# Side-chain replacements in a minibinder against a MORN repeat protein

The target was a MORN repeat protein from an Actinomycetes bacterium.

Target sequence: MKYPFKAISIFSVLLLSAFNAFADPVAWIADSNGCKMANVYPQEGETVSWTGQCVNQFADGKGVLTWYLNGEVADVFDGQLVQGWAQGMGRLIRKNGIYIGEWKDSLQDGTGTQHMYNNTWYQGQWKQGKQHGQGKVKTLEGKVFSGTWNEGVFVGEQEQDNRS

Starting binder: QKTRIVITEFGNWNDRRGDDDDDGQFRYTEYDENGNEIEPDVDDDDDDDDDEPDLTIEEIAALSEDEFEAFLRRHFDDILQ

Backbone model:
């Protein structure tokens, strides 16, 4: 009977570490009422305001989420939160553009359009906040390209155009 | 002769809050079969006086659905919503 207590201790530590180590690396941010929501890209000097419901200390339901950076409005998300996470259809309004489309876990995911006031845009599929799958883009040069995207990178133009 | 297109997004609009006006812009570069850059056939005097919305972020966020739709049509002719 050598080392049985060491094995038990190692097992307990591994179980606790595995449970906590697989939590998302999301920063939580709370509004002035203590209502929490996901902050996927934390920046210094952020505060938030949420107009929707707060369920068990998490933002939940439809509402308007205003983000402040150093006291100034930086963007507004109008949509639905589920347990603090943006999900489903929503719009993100920023100084230089607007995203309208689907969200998953507080990132653009699904079908959506990013329109910039500088006359550029992307319309198509998104995954984890990046252009992905089929999509069209209008560039600063005024050209429109249609094709396949992977993790925000245009891979190639569509081989066939099935629209007449 | 088939050319190669590389599309670049300046900055990353999605993961930074703030007022960097260049974030979220898309550009392209075209290369011939020898890898030489082909100059785009575009106007280099592009006027940016249409780059600004006529409302603040807060004002846009407060619009009714009908007003928001009108705002989109005023600024973005080809929005799919």

All structures and binding outcomes described here were computed, and none was measured.

## Step 1: I7M+R27D+I60Y

The I7M+R27D+I60Y variant's predicted affinity was far lower than the starting binder's. Originally, I7 lay against target V137, F145, W149 and F154, R27 against target L140, and I60 against target I93. The variant could not be placed reliably on the target, so no single replacement could be blamed.

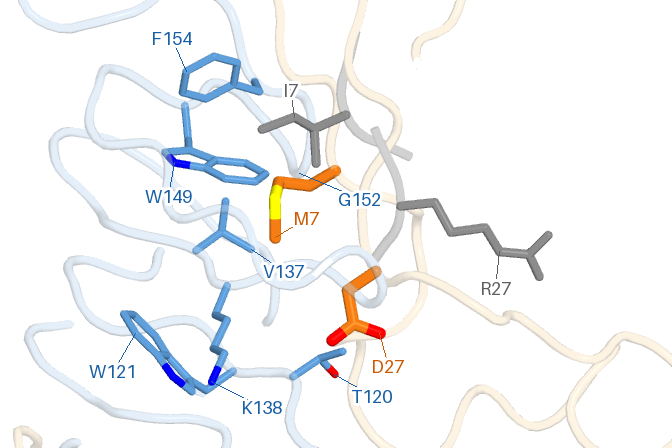
I7M and R27D overlaid on the earlier pose near target V137, W149 and F154, with old side chains gray, new ones orange and target residues blue. Only one of the repeated predictions is pictured each time, with dashes for its possible hydrogen bonds; the text counts only contacts that most of the models share.

## Step 2: D15L+L72F+F76L

After D15L+L72F+F76L, the binder was predicted to hold the target more loosely than the starting design, still the best so far. L15 kept the contact with target Y41. In the second helix, the bulkier F72 touched target I98 instead of I100, while nearby L76 lost the phenylalanine's contacts with target H115 and Y117. Together, these shifts may have loosened the packing.

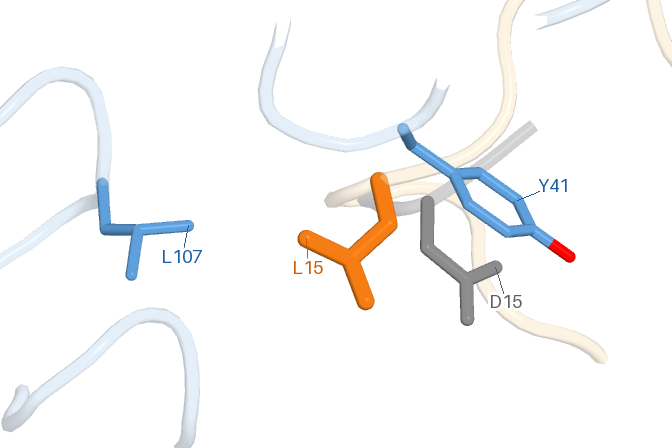
D15L with target Y41 and L107.

## Step 3: I5L+D15E+F71I

In the model, I5L+D15E+F71I appeared to compromise binding severely. L5 kept target F145 and added E157, and E15 stayed against target Y41. I71, however, lost the contact that F71 had made with target Y117, as did binder H75. An aromatic ring at 71 plausibly supported the packing around that tyrosine, although F71I was not tested alone.

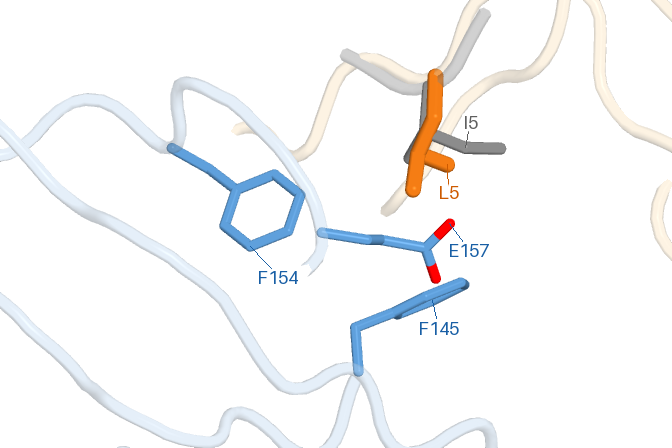
I5L with target F145, F154 and E157.

## Step 4: I7M+F68M+L72N

Binding-wise, I7M+F68M+L72N was predicted to be greatly impaired. M7 no longer reached target W149, M68 lost target I100, and the polar N72 only grazed I100. The salt bridge from binder E65 to target R91 also disappeared. Poorer cover of the nonpolar surface around I100 was a likely contributor.

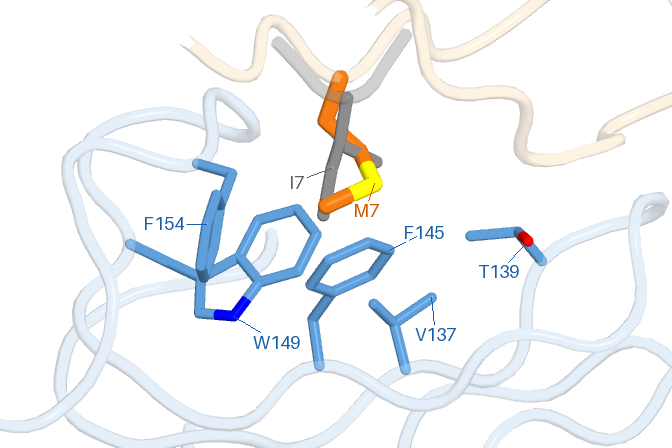
I7M with target V137, F145, W149 and F154.

## Step 5: W13N+V42R+D51I

Under W13N+V42R+D51I, the modelled interaction was essentially unaffected, and the starting design stayed. W13 had nestled among target L92, R94, G97, I98, Y99, Q114 and M116, with hydrogen bonds to R94 and N96, yet N13 made no lasting contact. R42 also lost target E141, while I51 kept target N118 and added Y117. The contacts did not explain why losing the tryptophan cost so little.

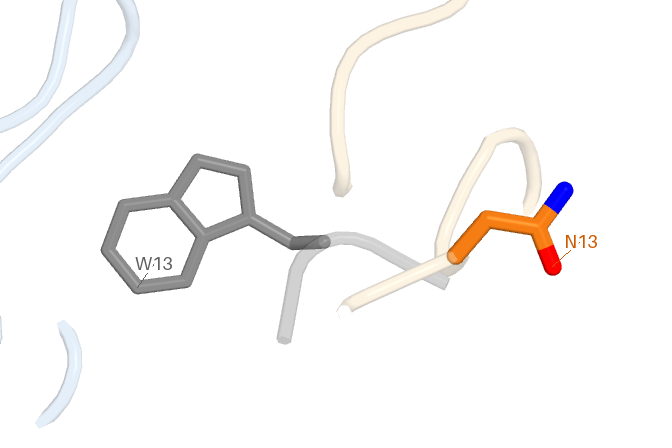
W13N, with the old binder overlaid on the new pose and no target residue near enough to draw.

## Step 6: I57V+I79V+L80F

The I57V+I79V+L80F variant's computed affinity was about the same as that of the best design so far, and it was not kept. Though shorter, V57 preserved the isoleucine's contacts with target V73, D75, V76, I93, R94 and K95. V79 kept target H115 and added W121, while F80 lost target Q123. Either branched side chain seemed to suit position 57.

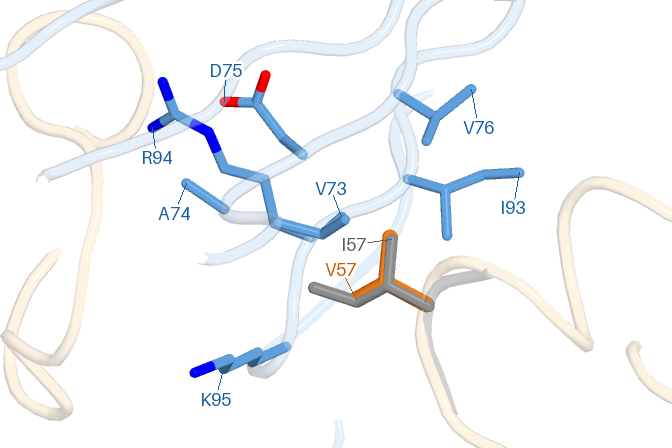
I57V with target V73, D75, V76 and I93 to K95.

## Step 7: E9Y+R16Q+G24L

After E9Y+R16Q+G24L, the binder was expected to hold on about as tightly as before, so nothing was carried forward. Y9 hydrogen-bonded to target Q114 in place of Q131. Q16 retained a backbone hydrogen bond to target R94, which needs no particular side chain. L24 gained a backbone bond to target N118, while binder D23 lost its own to target N96. These exchanges may have roughly balanced.

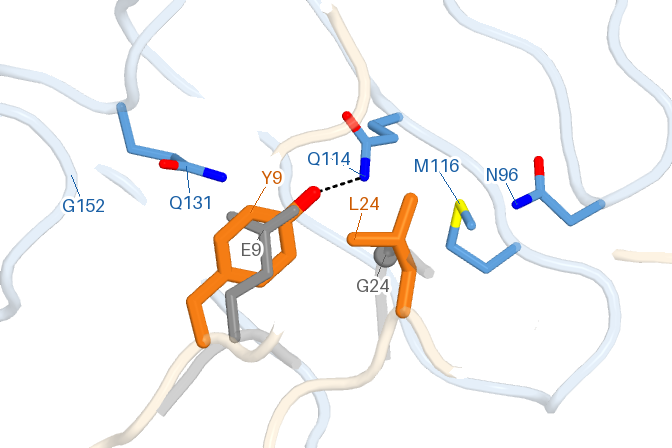
G24L and E9Y with target N96, Q114, M116 and Q131.

## Step 8: N14Q+Y28D+F71V

According to the prediction, N14Q+Y28D+F71V weakened binding drastically. N14 had hydrogen-bonded to target Q108 and the G129 backbone. Y28 had rested on target T139, E141, K143 and F145, and F71 on target Y117. No reliable complex emerged, but exchanging aromatic rings for small side chains could have cost packing, and D28 may have been repelled by target E141.

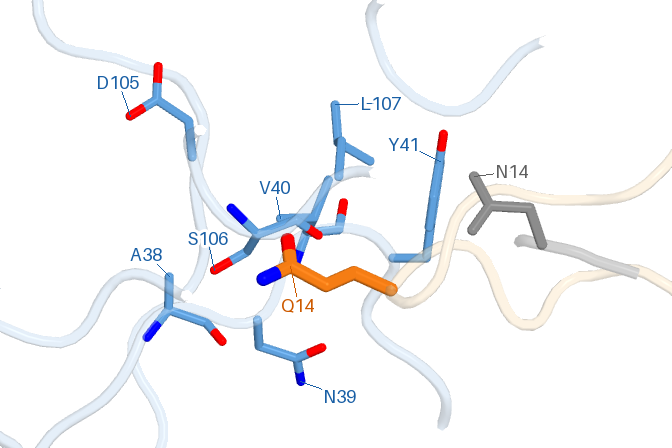
N14Q overlaid on the earlier pose near target N39, Y41 and L107.

## Step 9: D15M+D22K+D23A

Predicted binding was improved in D15M+D22K+D23A, which became the best design so far. M15 still touched target Y41, position 22 remained without a lasting contact, and A23 kept the backbone hydrogen bond to target N96. Binder Q25 gained a contact with target N118. Such small changes hardly explained the gain. Reducing the negative charge of this aspartate-rich loop may have eased repulsion within it.

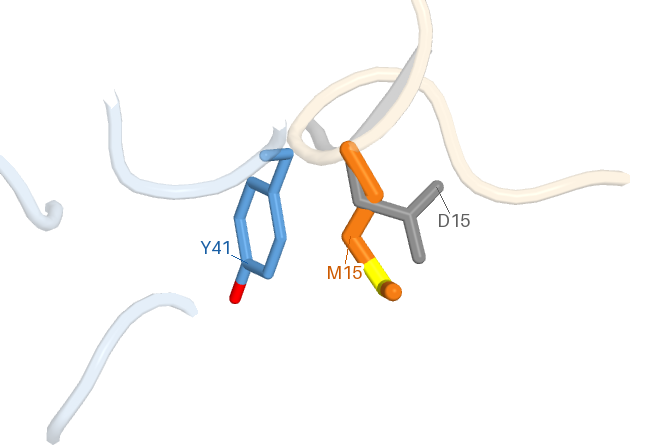
D15M with target Y41.

## Step 10: M15R+R16E+F76L

With M15R+R16E+F76L, the predicted interaction was about level with the step 9 design, which was retained. R15 stayed against target Y41, and E16 made a backbone hydrogen bond to target R94. L76 kept target H115, but both it and binder H75 lost target Y117. New hydrogen bonds from binder G24 to target Q114 and binder D78 to target N119 may have compensated. Leucine at 76 was thus tolerable in this setting.

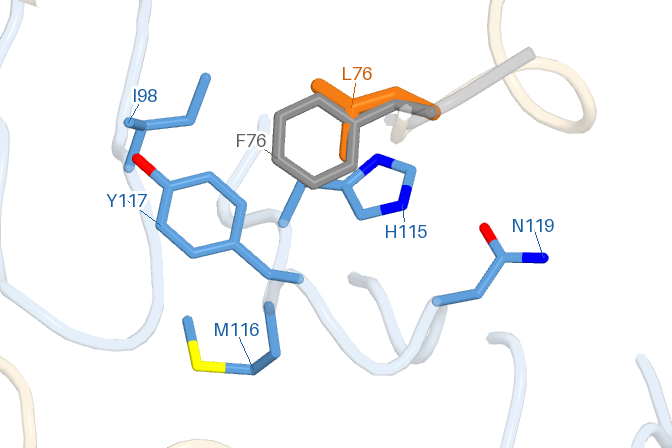
F76L with target H115, M116 and Y117.

## Step 11: W13S+R16N+H75F

The modelled affinity of W13S+R16N+H75F was lower than that of the best design so far. Of the tryptophan's contacts, S13 retained only the backbone hydrogen bond to target R94. N16 also bonded to R94 through its backbone, F75 kept target Y117, and binder Q25 lost target N118. The missing ring was a tempting explanation, but step 5 had removed it with little effect, so the cause remained uncertain.

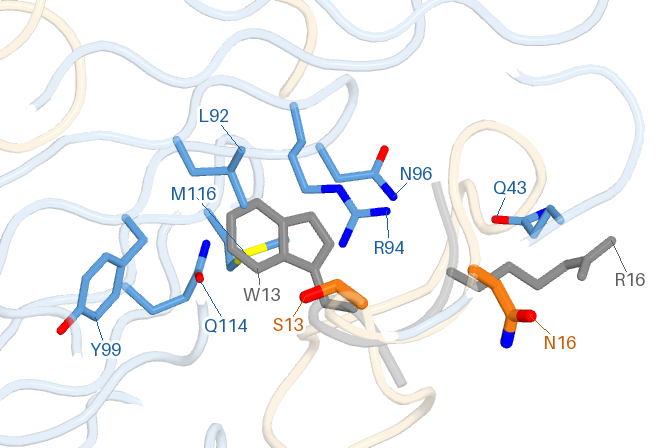
W13S and R16N with target Q43, L92, R94, Y99 and M116.

## Step 12: M15K+Q25S+L72M

After M15K+Q25S+L72M, the binder was predicted to hold the target more tightly, and it became the best design so far. K15 kept target Y41, which binder N14 now touched too. Where Q25 had simply rested against target N118 and L140, the short S25 hydrogen-bonded to N118 and T120 while keeping L140. The flexible M72 retained target I100 and also reached H115. These additions probably outweighed losses such as the bond from binder E9 to target Q131, though their separate shares were unknown.

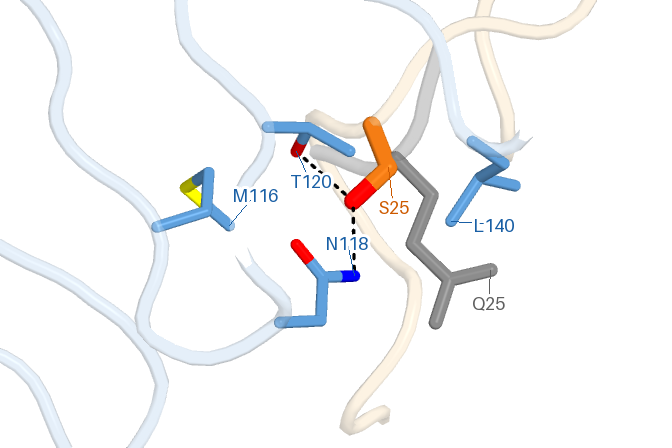
Q25S with target M116, N118, T120 and L140.

## Step 13: K15V+R17G+D41P

In the model, K15V+R17G+D41P appeared neutral and was not adopted. R17 had formed salt bridges with target E46 and D75 and lain against W67, whereas G17 only brushed target Q43 and L69. V15 traded target Y41 for a backbone hydrogen bond to R94, and position 41 of the binder still made no lasting contact. Relief of repulsion between R17 and target R94, along with new backbone bonds from binder N14 and R16, may have offset the losses.

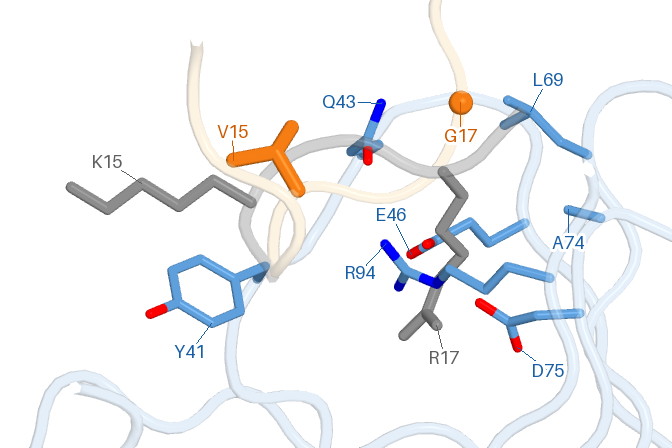
R17G and K15V with target Y41, E46, D75 and R94.

## Step 14: K15V+R17D+I79Y

Binding-wise, K15V+R17D+I79Y was essentially unchanged in the prediction, and the step 12 design stayed. D17 lost the arginine's salt bridges but kept the backbone hydrogen bond to target Q43. V15 again bonded to target R94, and Y79 touched target H115 instead of W121 and Q123. Binder R16 now contacted target Q43 and D75, perhaps partly standing in for R17.

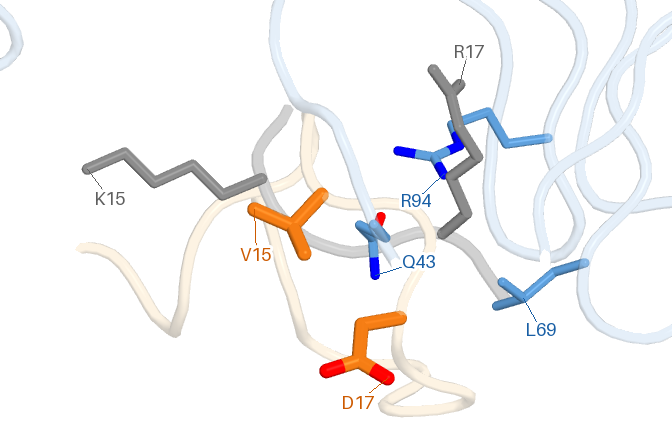
R17D and K15V near target Q43, L69 and R94, with the old binder overlaid on the new pose.

## Step 15: S25A+I60V+F68E

Under S25A+I60V+F68E, interaction with the target was predicted to be disfavoured. Lacking a hydroxyl, A25 lost the hydrogen bonds to target N118 and T120, while V60 kept target I93. E68 gave up target I98 and I100 and formed a salt bridge with target R91, as binder E65 lost its own. The lost hydrogen bonds and nonpolar packing were both plausible causes.

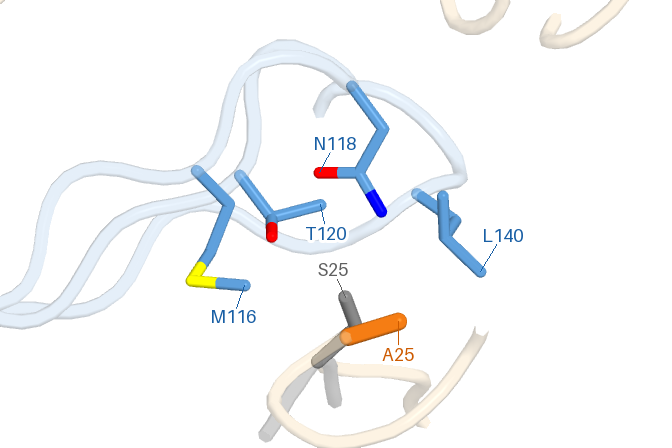
S25A with target N118, T120 and L140.

## Step 16: R17D+D51G+E65D

The R17D+D51G+E65D variant's expected affinity roughly matched that of the best design so far, which stayed. D17 only skimmed target Q43 and L69, G51 preserved the backbone hydrogen bond with target Y117, and the shorter D65 no longer reached target R91. The salt bridges from positions 17 and 65 therefore seemed dispensable here.

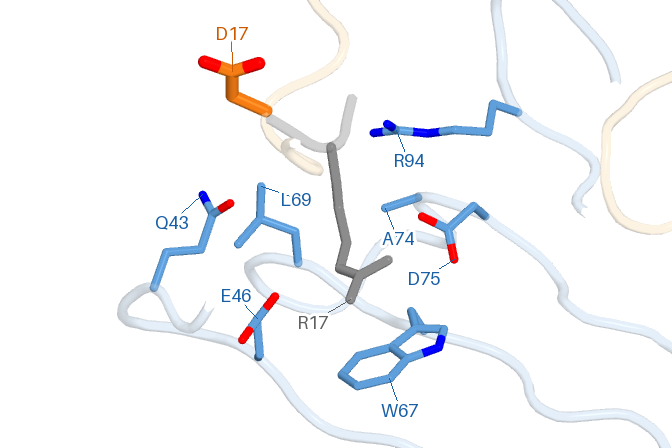
R17D with target Q43, E46, W67, D75 and R94.

## What the predictions favor

The best design overall came from step 12 and differed from the start by D15K+D22K+D23A+Q25S+L72M.

Final binder: QKTRIVITEFGNWNKRRGDDDKAGSFRYTEYDENGNEIEPDVDDDDDDDDDEPDLTIEEIAALSEDEFEAFMRRHFDDILQ

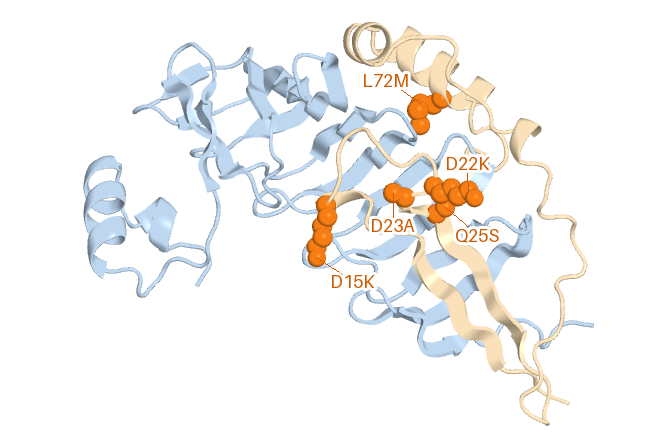
The final complex, with the target pale blue, the binder pale orange and side chains that differ from the start as orange spheres.

Because replacements always came in groups, preferences at single positions remained inferences. The predictions favored nonpolar cover in several places: binder I7 and Y28 around target F145, F68 and M72 over target I100, F71 against target Y117, and isoleucine or valine at 57 against target V76 and I93. They also favored a small hydrogen-bonding side chain at 25 for target N118 and T120, and fewer acidic residues at binder positions 15, 22 and 23.

Binder W13 made broad contact but could be lost in one setting, and the salt bridges of binder R17 and E65 appeared optional. The changes to avoid were those found only in variants with poorer predicted binding, notably methionine at 7, aspartate at 28, loss of the aromatic ring at 68 or 71, and asparagine at 72.